Researcher: The target is a BLUF domain-containing protein: MPHTLCYVSSAKSSLTDLDIDHLFRVNKRNNTKYGISGILVYNYGNFLQILEGDKQTIYFLFEKISQDSRHNNIIKLIDASTDEHIFEGYDSGFVIVENSKKLNQLKKYLDWVKEAELNTVDKIINIVENFIVKK

The starting nanobody, numbered sequentially like the target, is: EVQLVESGGGLVQPGGSLRLSCAASGFTFSDYIMSWVRQAPGKGLEWVSYIFPNGNLINYADSVKGRFTISRDNSKNTLYLQMNSLRAEDTASYYCARFILGEVRLDVWGQGTLVTVSS

A model of the two together, with the target as the first chain:
């Protein structure tokens, strides 16, 4: 069953840039290995992650994410069965968004998805826009 | 200048209902995610619910799902919480708060309104 889980969290203030980069690489590798598409956005010390894939796989991964001491204040925003995956066709399927260039690329992708009027994506677009603009 | 003012709290019997309101001023209400948070006597803060600017995404704490309904009227700059099937454990001060998703925090709070559920 196709499923989408989205959450925000705060990175622990003690993490160095190297710690964050390593986290990004491991996260991308693991999600790709398990057939999970989506994004991980890091902006102003906070994470936004969207996981798309098999429900049981996502719950397994989210349990591990929830126990990870490198972040706190985890707030789940979406946890629902979905008809479509937004990010399967985006770059390599799972993308780390950690700098302004990648943020601009994400914004352009979301604009394209919005203009195609894919109704299943409005919530995700709204979440990403609010996260980037600090609303 | 930014203000949130809650109202509608009071004493109610178990199984009863109350409707809380939160009047917002000093900011463009329709641009922000809004939230209800509560604090029971002697306890920490508990997130209750939030609602996105256009109302398209709403979530509730498990403890209130099916009993509480969050809503907003952007034309009146007002946030609401309809509370049904109230229980003693819902006794708390209820706060309206503005949620900043990109900072993962509540940045503006109201003064709170007390809800007491008691026979």
């Amino acid at each position: 069953m196709p499923h989408t889980l989205c959450y925000v969290s705060s990175a622990k203030s003690s993490l160095t840039d190297l710690d964050i980069d390593h986290l990004f690489r491991v996260n991308k590798r693991n999600n790709t290995k398990y057939g999970i598409s989506g994004i991980l956005v890091y902006n102003y010390g906070n994470f936004l992650q969207i996981l798309e894939g098999d429900k049981q796989t996502i719950y397994f991964l989210f349990e591990k994410i929830s126990q990870d001491s490198r972040h706190n204040n985890i707030i789940k925003l979406i946890d629902a069965s979905t008809d479509e995956h937004i990010f399967e066709g985006y770059d390599s399927g799972f993308v780390i968004v950690e700098n302004s260039k990648k943020l601009n690329q994400l914004k352009k992708y979301l604009d394209w998805v919005k203009e195609a009027e894919l109704n299943t994506v409005d919530k995700i677009i709204n979440i990403v826009e609010n996260f980037i603009v600090k609303k | 200048e930014v203000q949130l003012v809650e109202s509608g709290g009071g004493l109610v019997q178990p199984g009863g209902s109350l409707r809380l309101s939160c009047a917002a001023s000093g900011f463009t209400f329709s641009d922000y995610i809004m939230s209800w948070v509560r604090q029971a006597p002697g306890k920490g803060l508990e997130w209750v619910s939030y609602i996105f600017p256009n109302g398209n995404l709403i979530n509730y704490a498990d403890s209130v799902k099916g009993r509480f309904t969050i809503s907003r009227d952007n034309s009146k700059n007002t946030l609401y919480l309809q509370m049904n099937s109230l229980r003693a454990e819902d006794t708390a001060s209820y706060y309206c708060a503005r949620f900043i998703l990109g900072e993962v925090r509540l940045d503006v709070w109201g003064q709170g309104t007390l809800v007491t559920v008691s026979s």

Every structure and binding outcome here is computed, not measured.

The first trial makes Tyr50Ile and Asn56His in the binder's CDR2. Tyr50 rests on target Leu77 and hydrogen-bonds to the backbone there and at Lys76, while Asn56 bonds to target Asn126. Is binding tighter or looser?

Modeller: Far looser, by prediction, with no reliable pose. Isoleucine cannot make tyrosine's hydrogen bonds, but either mutation could be responsible.

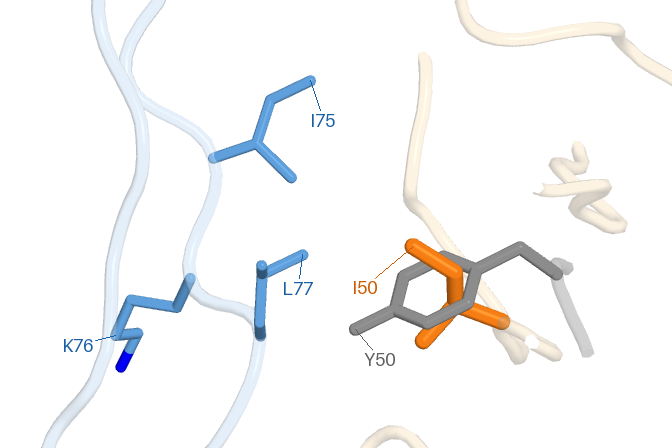
Tyr50Ile near target Lys76 and Leu77, with the old side chain gray, the new one orange and target residues blue. The close-ups each come from a single predicted structure, whose polar contacts are dashed; some don't hold up in repeat predictions, and the text doesn't count them.

Researcher: Do Asp31Glu, Tyr50Trp and Asn59Tyr improve binding? Asp31, in CDR1, forms a salt bridge with target Lys135, and Tyr50 and Asn59 both bond to the backbone of target Leu77.

Modeller: No, predicted binding is much worse, and the placement is uncertain. Two enlarged side chains may crowd the same target strand.

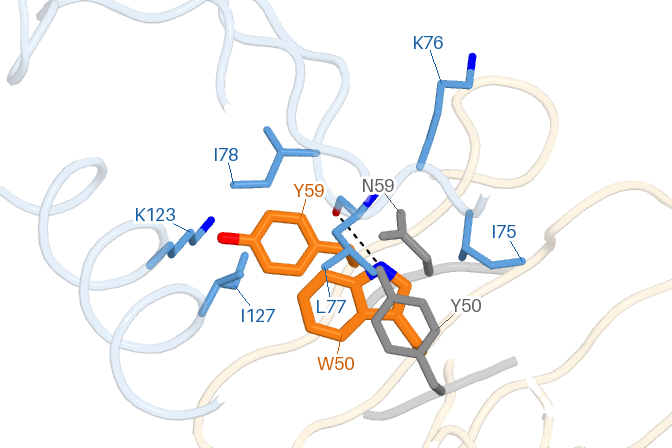
Tyr50Trp and Asn59Tyr near target Lys76, Leu77 and Ile78.

Researcher: Next come Tyr50Leu, Leu57Val and Gly102Ser. Besides Tyr50's hold on the strand, Leu57 touches target Ile78, Lys123 and Ile127, and the backbone of Gly102, in CDR3, bonds to target Asn46. Would you expect a destabilised complex?

Modeller: No, it is likely stabilised, and this becomes the best design so far. Leu50 and Val57 both meet target Leu77, and Ser102 keeps the backbone bond while reaching target Phe131. Snugger packing may outweigh losing Tyr50's hydrogen bonds and Asp31's salt bridge, though the three mutations share the credit.

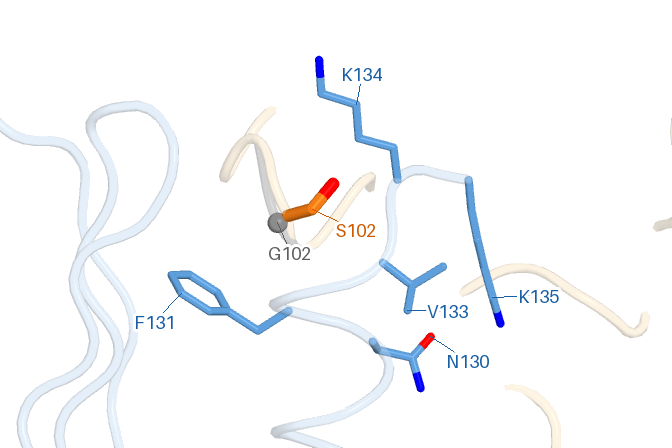
Gly102Ser near target Asn130, Phe131 and Lys135.

Researcher: On that design, Asn56 hydrogen-bonds to target Asn126. Does Asn56Asp leave binding increased, decreased or unchanged?

Modeller: Essentially unchanged in the prediction, so it is not kept. Aspartate is similar in shape and preserves the bond, although binder Asn54 loses its own bond to that target residue.

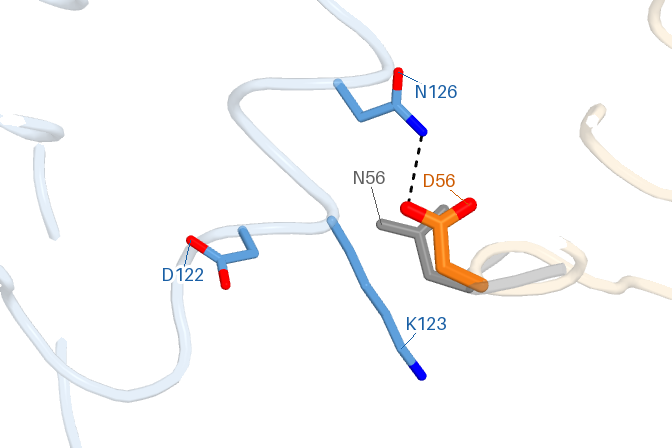
Asn56Asp near target Asp122, Lys123 and Asn126.

Researcher: Consider Phe52Tyr, Leu101Phe and Val104Ser. Phe52 lies against the target helix at Asn126, Ile127 and Asn130. Leu101 contacts target Val8, Ile127, Asn130 and Phe131, and Val104 contacts target Val8, Ser9 and Asn46. Is the effect positive, negative or null?

Modeller: Strongly negative for predicted affinity, and no dependable pose emerges. Adding bulk and polar groups to three nonpolar side chains plausibly spoils their fit.

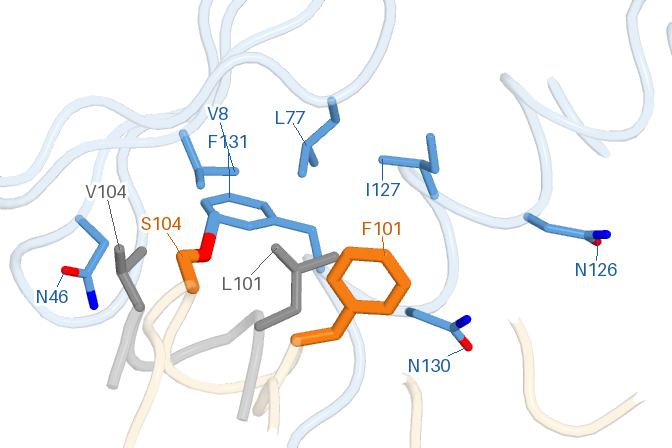
Leu101Phe and Val104Ser near target Val8, Asn46 and Phe131.

Researcher: What do Asp31Glu, Ile33Val and Asn54Tyr do to affinity? Asp31 bonds through its backbone to target Lys135, Ile33 touches target Asn130, and Asn54 bonds to target Asn126.

Modeller: They lower predicted affinity. All three replacements only graze the target, so the lost hydrogen bonds and packing may be the cost.

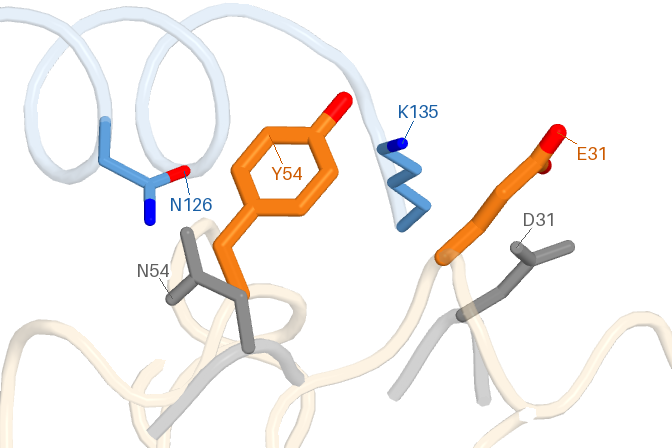
Asp31Glu and Asn54Tyr near target Lys135 and Asn126.

Researcher: Take Ile100Leu with Leu101Phe. Ile100 has no lasting contact, while Leu101 sits between target Val8 and the helix. Tighter or looser?

Modeller: Looser, as modelled. Leu100 reaches target Lys135, and Phe101 keeps leucine's partners, adding target Leu77 and a backbone bond to Lys135. However, binder Asp31, Ile33 and Ser102 lose contacts, perhaps because the ring displaces its neighbours.

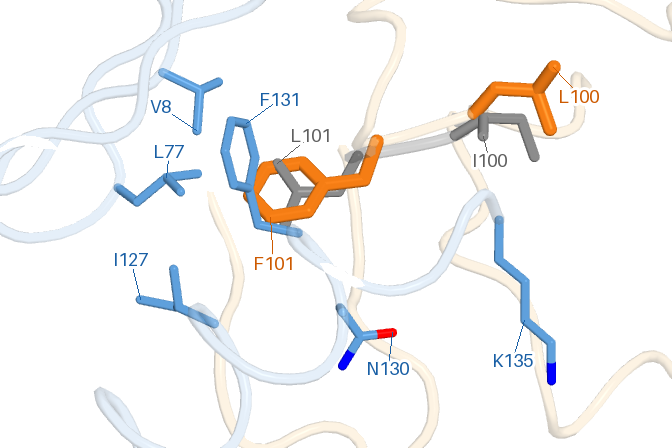
Leu101Phe and Ile100Leu near target Val8, Phe131 and Lys135.

Researcher: Leu106, in CDR3, makes no consistent contact with the target. Does Leu106Phe improve binding?

Modeller: Yes, by prediction, making this the best design so far. The larger ring reaches target Ile75, probably covering nonpolar surface that leucine cannot. Binder Asn59 also settles against target Leu77, and framework Asp62 gains a salt bridge to target Lys76.

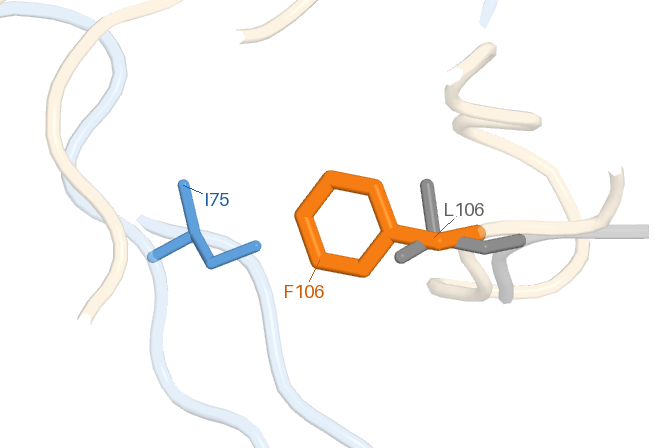
Leu106Phe beside target Ile75.

Researcher: With Phe106 in place, would Leu50Arg, Asn59Ile and Ile100Leu destabilise the complex? Leu50 and Asn59 touch target Leu77, Asn59 also bonds to the backbone of target Lys76, and Ile100 has no regular partner.

Modeller: Yes, it is likely to be severely destabilised, with no trustworthy pose. Arginine would bring charge to a hydrophobic contact, and isoleucine cannot supply asparagine's hydrogen bond. Either could contribute.

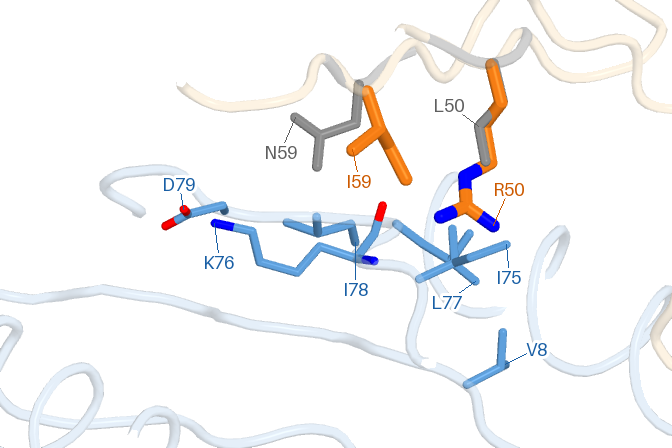
Asn59Ile and Leu50Arg laid onto the earlier design's pose, near target Lys76 and Leu77.

Researcher: How would you classify Phe52Pro, Asn56Gly and Val57Ile? Phe52 covers target Asn126, Ile127 and Asn130, Asn56 bonds to Asn126, and Val57 meets target Lys123 and Ile127.

Modeller: Predicted binding is greatly decreased, and the binder finds no convincing position. Losing the ring removes packing against the helix, and proline and glycine may also reshape CDR2.

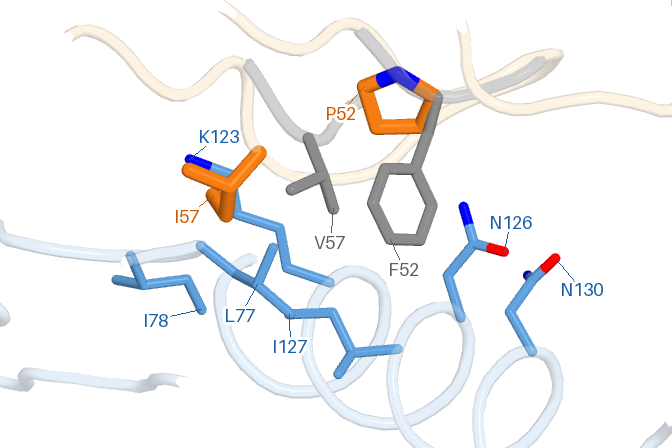
Val57Ile and Phe52Pro laid onto the earlier design's pose, near target Lys123, Asn126 and Ile127.

Researcher: Ser102 touches target Phe131 and bonds through its backbone to target Asn46. Is Ser102Tyr positive, negative or null?

Modeller: About null for predicted affinity, so serine stays. Tyrosine retains those contacts, lies along target Lys134 and Lys135, and bonds to the latter's backbone. Contacts with this probably flexible chain end may be worth little.

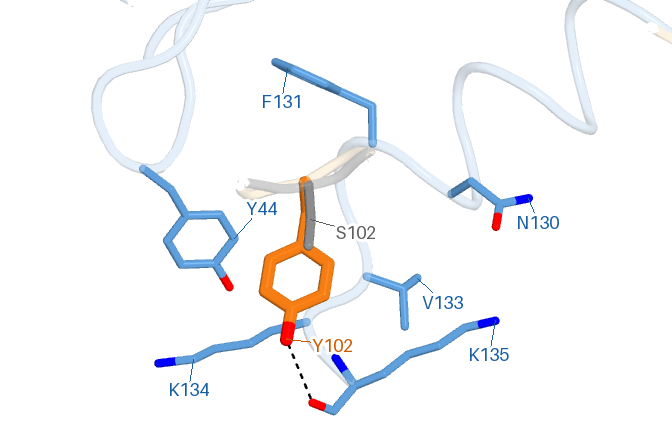
Ser102Tyr near target Phe131, Lys134 and Lys135.

Researcher: What about Phe52Leu, Leu101Phe and Val104Glu? Phe52 sits on the target helix, Leu101 among target Val8, Leu77, Ile127, Asn130 and Phe131, and Val104 against target Val8, Ser9 and Asn46.

Modeller: They lower predicted affinity sharply and leave the pose unresolved. Phe101 with Leu100 still gives a pose, so the smaller residue at 52 or a charge beside target Val8 may add to the damage.

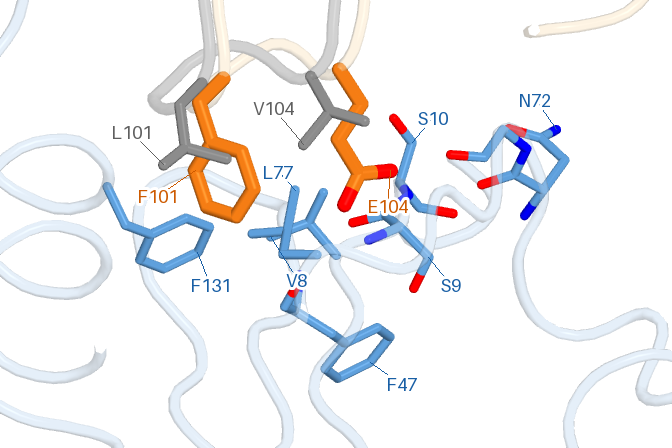
Leu101Phe and Val104Glu laid onto the earlier design's pose, near target Val8, Ser9 and Phe131.

Researcher: Leu101Gly alone removes the side chain from that cluster around target Val8 and Phe131. Tighter or looser?

Modeller: Far looser, according to the prediction. The binder adopts a different pose, with Gly101 bonding backbone to backbone with target Gly89. This suggests leucine anchors the original arrangement by filling a hydrophobic pocket.

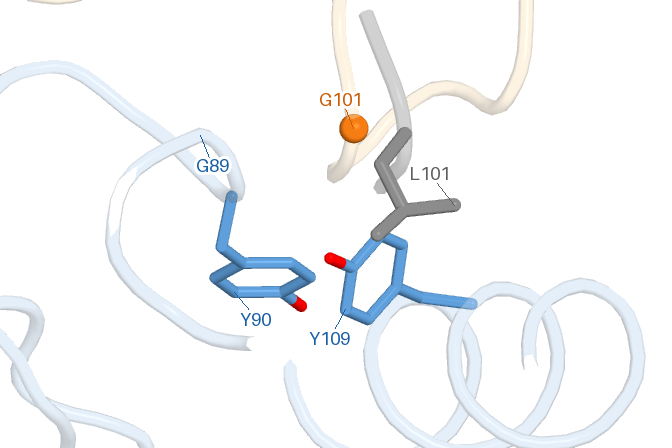
Leu101Gly, with the old binder laid onto the new pose, near target Gly89, Tyr90 and Tyr109.

Researcher: Asn54 and Asn56 each hydrogen-bond to target Asn126. Do Asn54Asp and Asn56Asp together improve binding?

Modeller: Yes, predicted binding improves, and this is now the best design so far. Both aspartates merely brush target Asn126, and Asp56 skims target Lys123, so direct contacts do not explain the gain. Attraction to that lysine is possible. Asn56Asp alone is neutral on an earlier design, which points tentatively to Asp54 or the pairing.

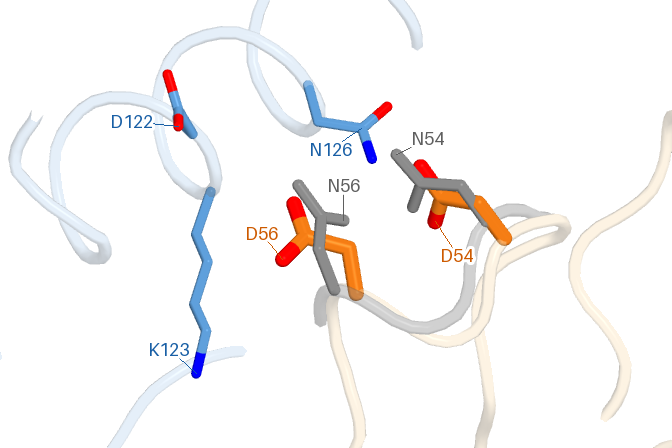
Asn56Asp and Asn54Asp near target Asp122, Lys123 and Asn126.

Researcher: Keeping both aspartates, would Val57Ser destabilise the complex? Val57 nestles against target Leu77, Lys123 and Ile127.

Modeller: Yes, the predicted destabilisation is large, so valine stays. Serine hydrogen-bonds to target Lys123 but loses Leu77 and Ile127, while binder Phe52 and Asn59 shift their contacts. The new bond apparently cannot replace hydrophobic packing.

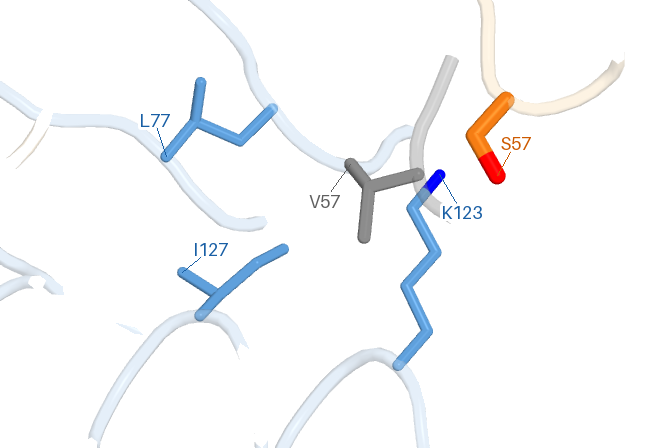
Val57Ser near target Leu77, Lys123 and Ile127.

Researcher: Which design is best overall?

Modeller: The one carrying Tyr50Leu, Asn54Asp, Asn56Asp, Leu57Val, Gly102Ser and Leu106Phe. It is predicted to bind far better than the starting nanobody, with a confidently modelled interface.

Its sequence is: EVQLVESGGGLVQPGGSLRLSCAASGFTFSDYIMSWVRQAPGKGLEWVSLIFPDGDVINYADSVKGRFTISRDNSKNTLYLQMNSLRAEDTASYYCARFILSEVRFDVWGQGTLVTVSS

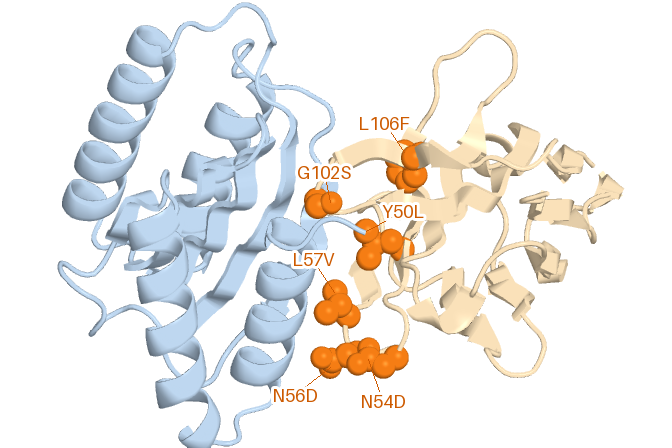
The whole final complex, with the target pale blue, the binder pale orange and side chains that differ from the start as orange spheres.

Researcher: What does this target want from a binder?

Modeller: The predictions favor well-fitted nonpolar side chains over the target's strands and adjoining helix. Single mutations give the clearest evidence: leucine at binder position 101 among target Val8, Leu77, Ile127 and Phe131, valine at 57 between target Leu77 and Ile127, and phenylalanine at 106 on target Ile75, which binder Trp47 and Phe99 also touch.

Support is less direct for binder Leu50 on target Leu77, Phe52 on the helix, Val104 by target Val8, and Asn59 bonding to the strand's backbone. At the edges, the predictions favor paired aspartates at binder positions 54 and 56, and accept serine or tyrosine at 102.

They argue against stripping the side chain at 101 or making 57 small and polar. From combined mutations only, they also caution against a ring at 101, replacing Phe52, tryptophan or arginine at 50, and polar or charged residues at 104. Extra hydrogen bonds alone are a poor guide to predicted affinity here.